The target is ATP synthase subunit delta from Bacteroidota, possibly a single domain of it: MNNPRLSIRYAQALLDLSVERGEVEAARKDMELLLRVCNENAGLKQMLSSPVINADKKISVMRALFSEKISKLSMAFINLIIRKRRESLLYQIAGKFGELYLEYKNIKTARITSAVPLQEEVRSELVSLLEEQTGSQIRLTEVVDAEIIGGLIVKIENSLFDDSIRKKLQNLRKEFSVNVYTREI

The starting design is a 66-residue minibinder: GLPDLKGMSMSEQVRYVFYYYLVKGGEPPYDYYEEDSEEDDRLINDPDNPYGVDIIKRLIRRELAQ

Computed backbone of the complex, before any changes:
Amino acid sequence: MNNPRLSIRYAQALLDLSVERGEVEAARKDMELLLRVCNENAGLKQMLSSPVINADKKISVMRALFSEKISKLSMAFINLIIRKRRESLLYQIAGKFGELYLEYKNIKTARITSAVPLQEEVRSELVSLLEEQTGSQIRLTEVVDAEIIGGLIVKIENSLFDDSIRKKLQNLRKEFSVNVYTREI
Amino acid sequence: GLPDLKGMSMSEQVRYVFYYYLVKGGEPPYDYYEEDSEEDDRLINDPDNPYGVDIIKRLIRRELAQ
């Protein structure tokens, strides 16, 4: 069962404790490693969700895979989750930790969809504009979709984005539309 | 026991660890630890309890001490 409130509580606890201990960057790397290994090895997610594999075996598997690769704090967190029989949520908890980490660091993600790859000058100006308007660091993801017409779609995951940013992005698109148009050839 | 996994890719480690513990029947090491309280579980799961995160933090600290 997907339980976003419970997953947020576990993720928040790890974030808070890692901040108190000065280990927040290690915890971030460890949660990202866990997500990557689960994504690349579907059997690991299946094992974690199995009701017939006992907790001691799940703990032994996770220790064997991760204890030499992640911090003691992160390993203790994983062990606790398995002892509470919440390990089916572990993937979701790690994802929520990543979201809470970005909030802690004041980082917003932005996705830009364009018909052609953006020139580096345009990308830099977009990042600067978004950073100025949001007061946040911007992590930019670029998607190229040749089927969009007239150009540039910007989505920011945080709903605090307002109409003044949209208008400034339209002006930036217009400033570079001649360059984009001539490069389509 | 479980052999040293160094030098294997992460995917190789997953396959071998699964084989060892889930197929071959390797026994996990015995660990002694205190059983968790059902009251802690109830309080963590209660949406109206503002201290659920603090309970989880205490439990993580206990796990670290083991």
């Amino acid at each position: 069962m997907n339980n976003p409130r419970l997953s947020i509580r576990y993720a928040q606890a790890l974030l808070d404790l890692s901040v108190e201990r000065g280990e927040v960057e290690a915890a971030r790397k460890d949660m990202e490693l866990l997500l990557r290994v689960c994504n690349e090895n579907a059997g690991l997610k299946q094992m974690l969700s199995s009701p017939v594999i006992n907790a001691d075996k799940k703990i032994s598997v996770m220790r064997a895979l991760f204890s030499e690769k992640i911090s003691k704090l992160s390993m203790a967190f994983i062990n606790l989750i398995i002892r509470k029989r919440r390990e089916s949520l572990l993937y979701q908890i790690a994802g929520k930790f990543g979201e809470l980490y970005l909030e802690y660091k004041n980082i917003k993600t932005a996705r830009i969809t364009s018909a052609v790859p953006l020139q580096e000058e345009v990308r830099s100006e977009l990042v600067s504009l978004l950073e100025e308007q949001t007061g946040s660091q911007i992590r930019l993801t670029e998607v190229v979709d040749a089927e969009i017409i007239g150009g540039l779609i910007v989505k920011i995951e945080n709903s605090l984005f307002d109409d003044s940013i949209r208008k400034k992005l339209q002006n930036l698109r217009k400033e570079f539309s001649v360059n984009v148009y001539t490069r389509e050839i | 026991g479980l052999p040293d996994l160094k030098g294997m890719s992460m995917s190789e480690q997953v396959r071998y660890v699964f084989y060892y513990y889930l197929v071959k029947g390797g026994e996990p090491p015995y660990d002694y630890y205190e059983e968790d309280s059902e009251e802690d579980d109830r309080l963590i799961n209660d949406p109206d309890n503002p201290y659920g995160v603090d309970i989880i933090k205490r439990l993580i600290r206990r796990e670290l001490a083991q």

The site is mostly helical. Binder helix 1 lies against target Leu44, Met47, Val61 and Leu65, while helix 3 covers target Ala13, Leu17 and Phe77. Between them, helix 2 and the loops meet the target's basic Arg9, Arg63, Lys84 and Arg86.

All structures and binding outcomes here come from computer prediction, and none has been measured. Each candidate is compared with the template, the best design so far.

## Positions 26 and 53

What happens with G26W+V53T, in a binder loop and helix 3? The predicted effect is neutral. Gly26 only grazes target Lys57, whereas Trp26 reaches target Ser60. Thr53 keeps valine's contacts with target Gln12 and Ala13 but loses Arg9. Gain and loss may cancel, or both may be small. The template stays.

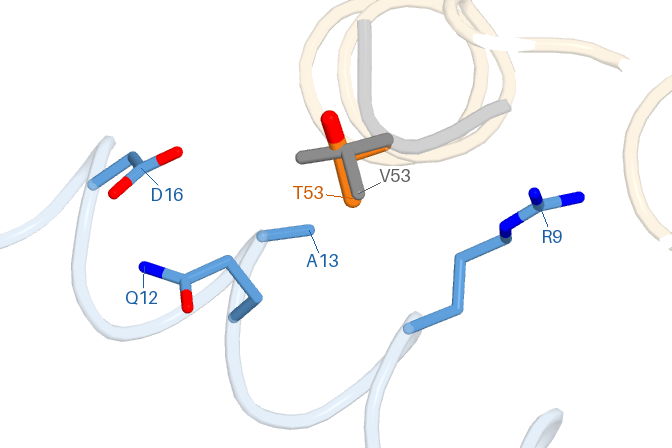
V53T is shown with the old side chain gray, the new one orange, and target Arg9, Gln12, Ala13 and Asp16 blue. These views use one predicted model apiece and draw its polar contacts as dashes; the text goes by what most predictions agree on, which may be fewer bonds.

## Position 31

How does the loop mutation D31Y fare? It is computed to be favorable and enters the template. Asp31 forms a salt bridge with target Arg63. Tyr31 instead rests against target Asp56, Ile59 and Arg63 and hydrogen-bonds to Ser60. A ring with a polar tip probably suits this mixed surface better than a short acid does.

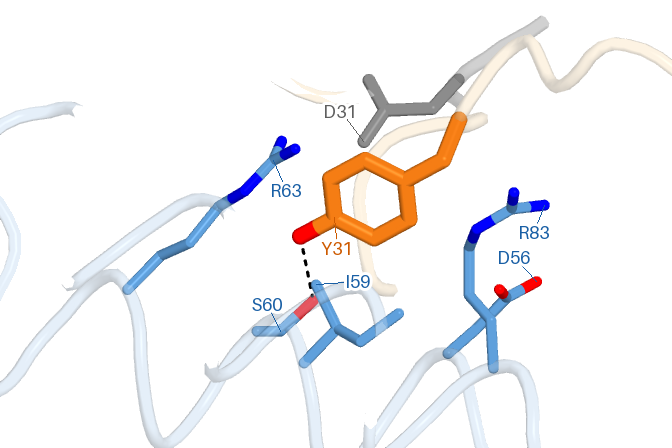
D31Y appears with target Asp56, Ile59, Ser60, Arg63 and Arg83.

## Arginine at 18

What does F18R do in helix 1? The calculation disfavors it, so Phe18 remains. The phenylalanine ring lies against target Gly43, Leu44, Met47 and Val61, while arginine finds no lasting partner. Binder Met10 loses contacts too. A charge seems poorly suited to this nonpolar patch.

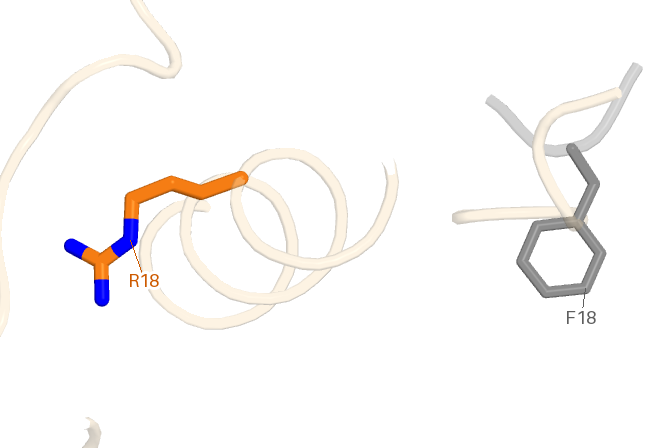
F18R is shown with the old binder overlaid on the new pose.

## Position 22

And L22F, one turn along the helix? The predicted effect is positive, and Phe22 is carried forward. In the template, Leu22 touches target Ile53, but the ring also reaches Met47, Lys57 and Val61. The larger side chain plausibly covers nonpolar surface that leucine leaves open.

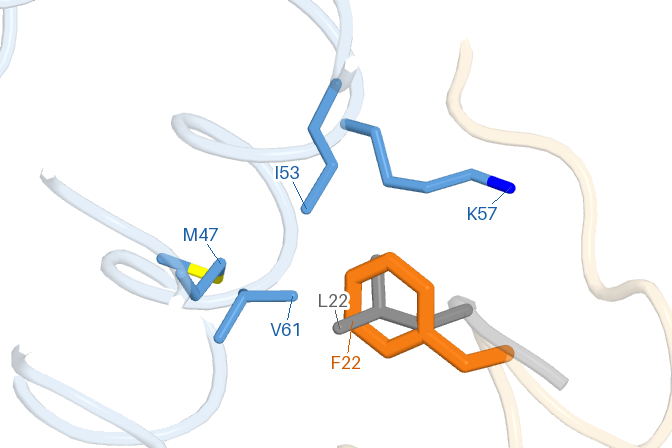
L22F is drawn with target Met47, Ile53, Lys57 and Val61.

## Position 41

What follows from D41P in helix 2? It is computed to be strongly unfavorable and is dropped. Asp41's salt bridge with target Lys84 gives way to a proline contact with target Arg86, and binder Asn45 loses its hydrogen bond to that arginine. Proline lacks both the charge and a backbone amide hydrogen, so it may also disturb the helix.

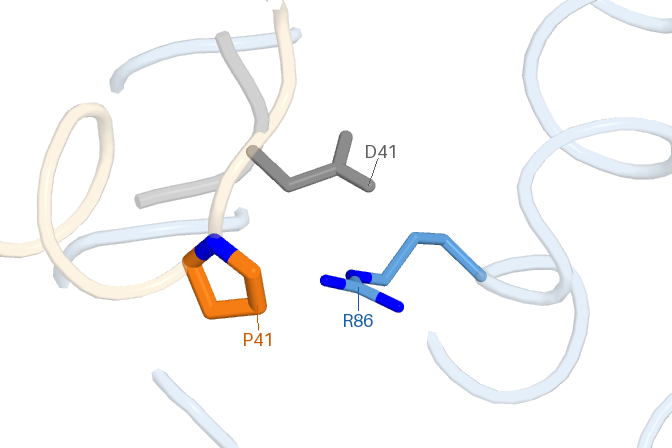
D41P appears beside target Arg86, with the old binder overlaid on the new pose.

## Position 49

Does the loop mutation N49S matter? It is favored by the calculation and joins the template. Both residues make a backbone hydrogen bond with target Arg9. Elsewhere, binder Lys57 gains contact with target Leu17, and binder Pro47 loses its hydrogen bond to Arg9. These shifts do not clearly explain the gain.

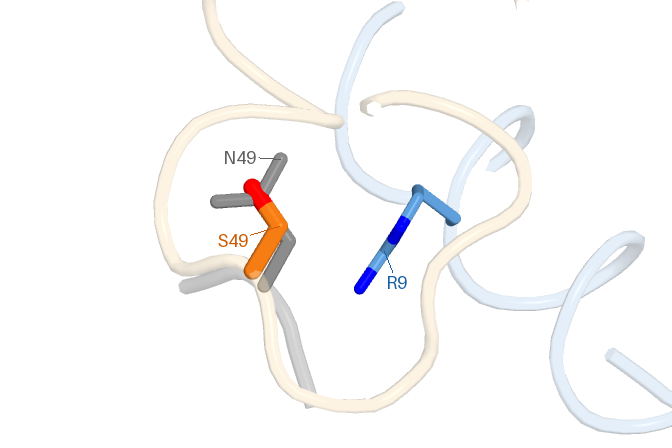
N49S is shown next to target Arg9.

## Tyrosine at 18

What about F18Y, which adds a hydroxyl to the ring? The predicted effect is negative, and Phe18 stays. Tyrosine does not maintain phenylalanine's contacts with target Gly43, Leu44, Met47 and Val61. Together with F18R, this suggests that the patch disfavors polar groups, even on an aromatic ring.

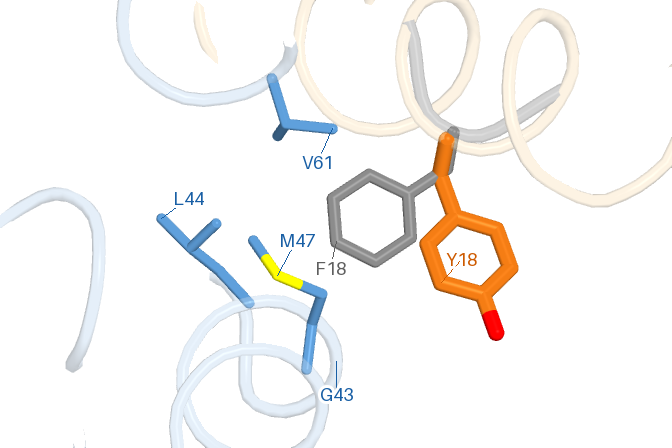
F18Y is drawn with target Gly43, Leu44, Met47 and Val61.

## Positions 31 and 63

Where does Y31D+E63Q lead? The pair is disfavored by the calculation and set aside. Asp31 regains its salt bridge with target Arg63 but gives up tyrosine's broader contacts. In helix 3, Gln63 still touches target Ala76 and Asn79, without glutamate's salt bridge to Arg83. The earlier D31Y result suggests that the reversal contributes, while the cost of E63Q alone is unknown.

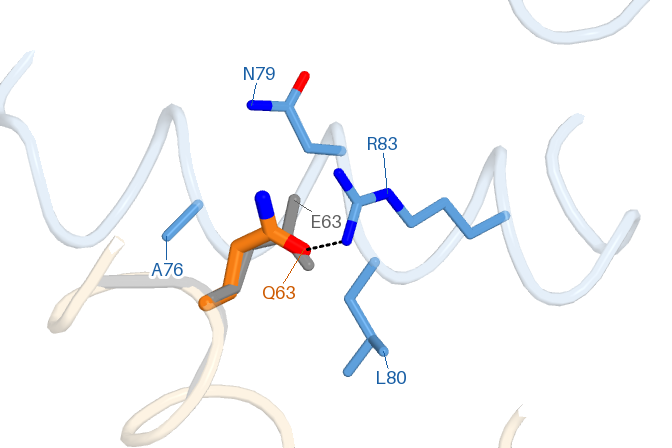
E63Q appears with target Ala76, Asn79, Leu80 and Arg83.

## Position 21

What if Y21F removes a hydroxyl from helix 1? The calculation finds little difference, and the template keeps Tyr21. Phenylalanine no longer leans on target Lys57, but preserves the backbone hydrogen bond to it and the contacts with target Ser60 and Val61. The hydroxyl appears dispensable.

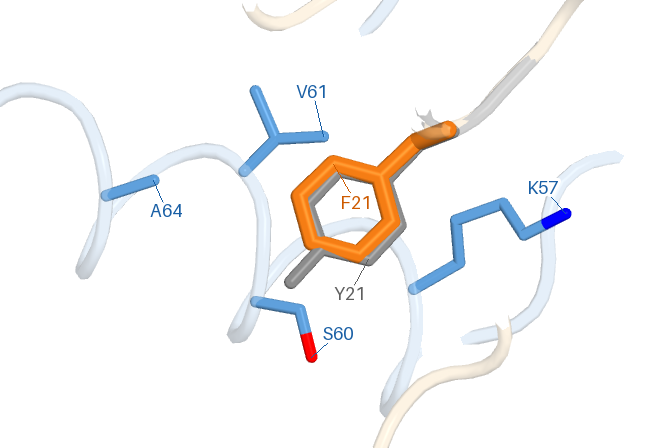
Y21F is shown with target Lys57, Ser60, Val61 and Ala64.

## Positions 16 and 26

How does Y16T+G26A, in helix 1 and the following loop, compare? This candidate is computed to be favorable and becomes the template. Neither Tyr16 nor Thr16 contacts the target consistently, and Ala26, like glycine, merely brushes target Lys57. Binder Asp36 gains some contact with target Lys84, but the interface offers no clear explanation, and neither mutation can be credited alone.

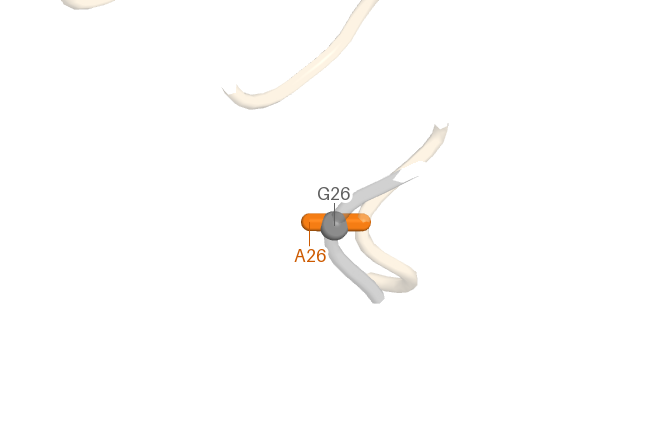
G26A is shown in close-up, with no target residue near enough to draw.

## Position 14

What comes of V14N in helix 1? The predicted effect is strongly negative, so Val14 is retained. Valine sits against target Asn41 and Leu65, whereas asparagine holds neither. Nearby, binder Ser11 loses its hydrogen bond to target Asn41, and binder Met10 loses target Val37 and Lys69. A polar amide here probably loosens this end of the helix from the target.

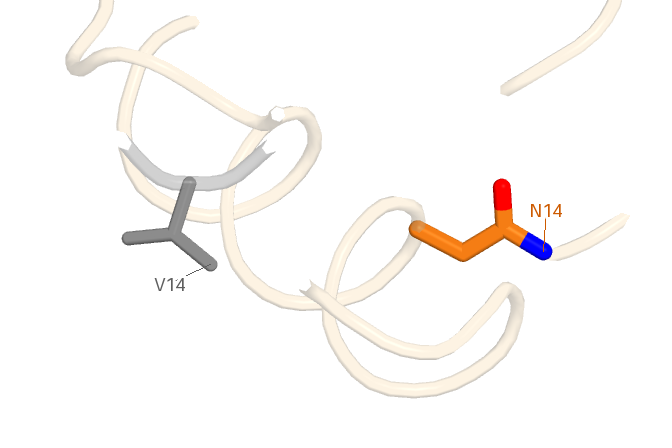
V14N is drawn with the old binder superimposed on the new pose.

## Positions 28 and 43

What should we expect of P28K+L43F, in a loop and helix 2? The calculation strongly disfavors the pair, and neither is kept. Lys28 retains proline's contacts with target Asp56 and Lys57 and adds Asn54. Phe43 keeps the backbone hydrogen bond to target Arg9. Binder Tyr21 and Pro47 lose some contact, which hardly explains so large a drop. Lost loop rigidity or crowding by the new ring could contribute.

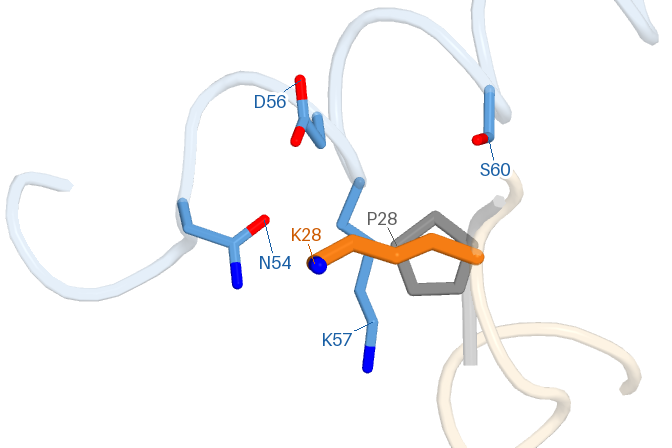
P28K appears with target Asn54, Asp56, Lys57 and Ser60.

## Position 43

How about L43I on its own? It is computed to be neutral, and Leu43 stays. The hydrogen bond to target Arg9 persists, as one might expect of a backbone interaction. Tolerating an isomer of leucine does not tell us whether phenylalanine fits here.

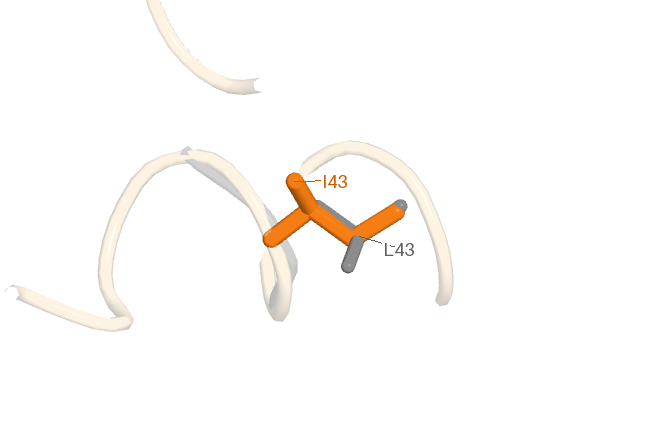
L43I is shown in close-up, with no target residue within drawing range.

## Positions 57 and 60

What does K57R+I60R do to helix 3? It is computed to be highly unfavorable, and the template stands. Binder Lys57 lies along target Ala13, Asp16 and Leu17 and forms a salt bridge with Glu20, all of which Arg57 loses. Ile60 meets target Leu17 and Phe77, while Arg60 only skims Leu17. The binder also shifts on the target. A long, charged residue on a nonpolar patch is a plausible cause, though the mutations are not tested separately.

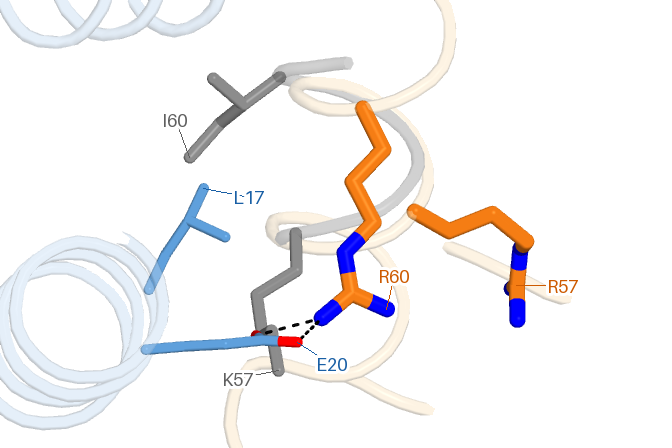
K57R+I60R is shown with target Leu17 and Glu20, the old binder overlaid on the new pose.

## Position 36

What happens when D36N removes a loop charge? The predicted effect is negligible, and Asp36 remains. Its salt bridge with target Lys84 becomes a hydrogen bond, and the side chains stay in contact. A neutral polar partner seems sufficient here.

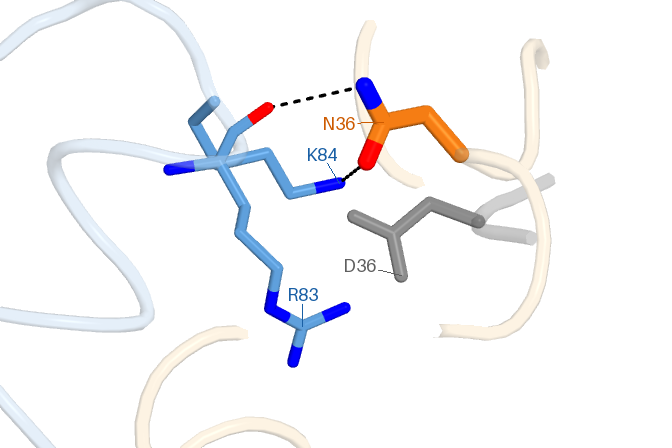
D36N is drawn beside target Arg83 and Lys84.

## Positions 41 and 45

How does helix 2 respond to D41Y+N45L? This candidate is disfavored by the calculation and is not adopted. Tyr41 rests on target Arg86 and Leu45 on target Leu6, replacing Asp41's salt bridge to Lys84 and Asn45's hydrogen bond to Arg86. D41P loses the same polar links, which suggests that they matter, although neither candidate separates them.

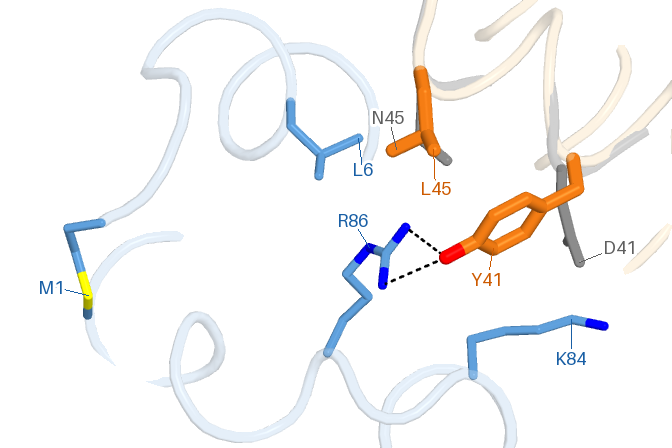
D41Y+N45L appears with target Met1, Leu6, Lys84 and Arg86.

## What the target wants

The best design carries Y16T+L22F+G26A+D31Y+N49S, has a confidently modelled interface, and is strongly favored over the start by the calculation: GLPDLKGMSMSEQVRTVFYYYFVKGAEPPYYYYEEDSEEDDRLINDPDSPYGVDIIKRLIRRELAQ

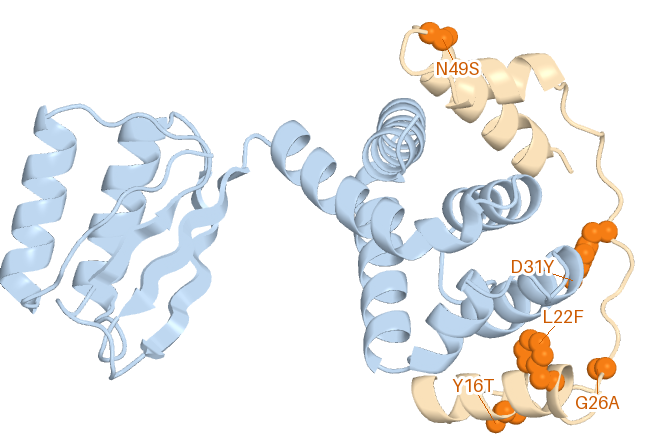
The final complex is shown with the target pale blue, the binder pale orange, and side chains that differ from the start as orange spheres.

So what should a binder offer this target? On helix 1, the predictions favor a nonpolar face: valine at 14 against target Leu65, and phenylalanines at 18 and 22 around target Met47 and Val61. Either tyrosine or phenylalanine serves at 21.

In the middle of the binder, they favor tyrosine over aspartate at 31, and the polar Asp41 and Asn45 facing target Lys84 and Arg86. Position 36 accepts aspartate or asparagine, and 43 accepts leucine or isoleucine. Binder Ser49 and the pair Thr16 and Ala26 are also favored, for unclear reasons. On helix 3, the predictions support keeping Lys57, near target Glu20, together with Ile60, against target Leu17 and Phe77.

They argue against polar or charged replacements at binder positions 14 and 18, proline at 41, and the pairs P28K+L43F, D41Y+N45L and K57R+I60R.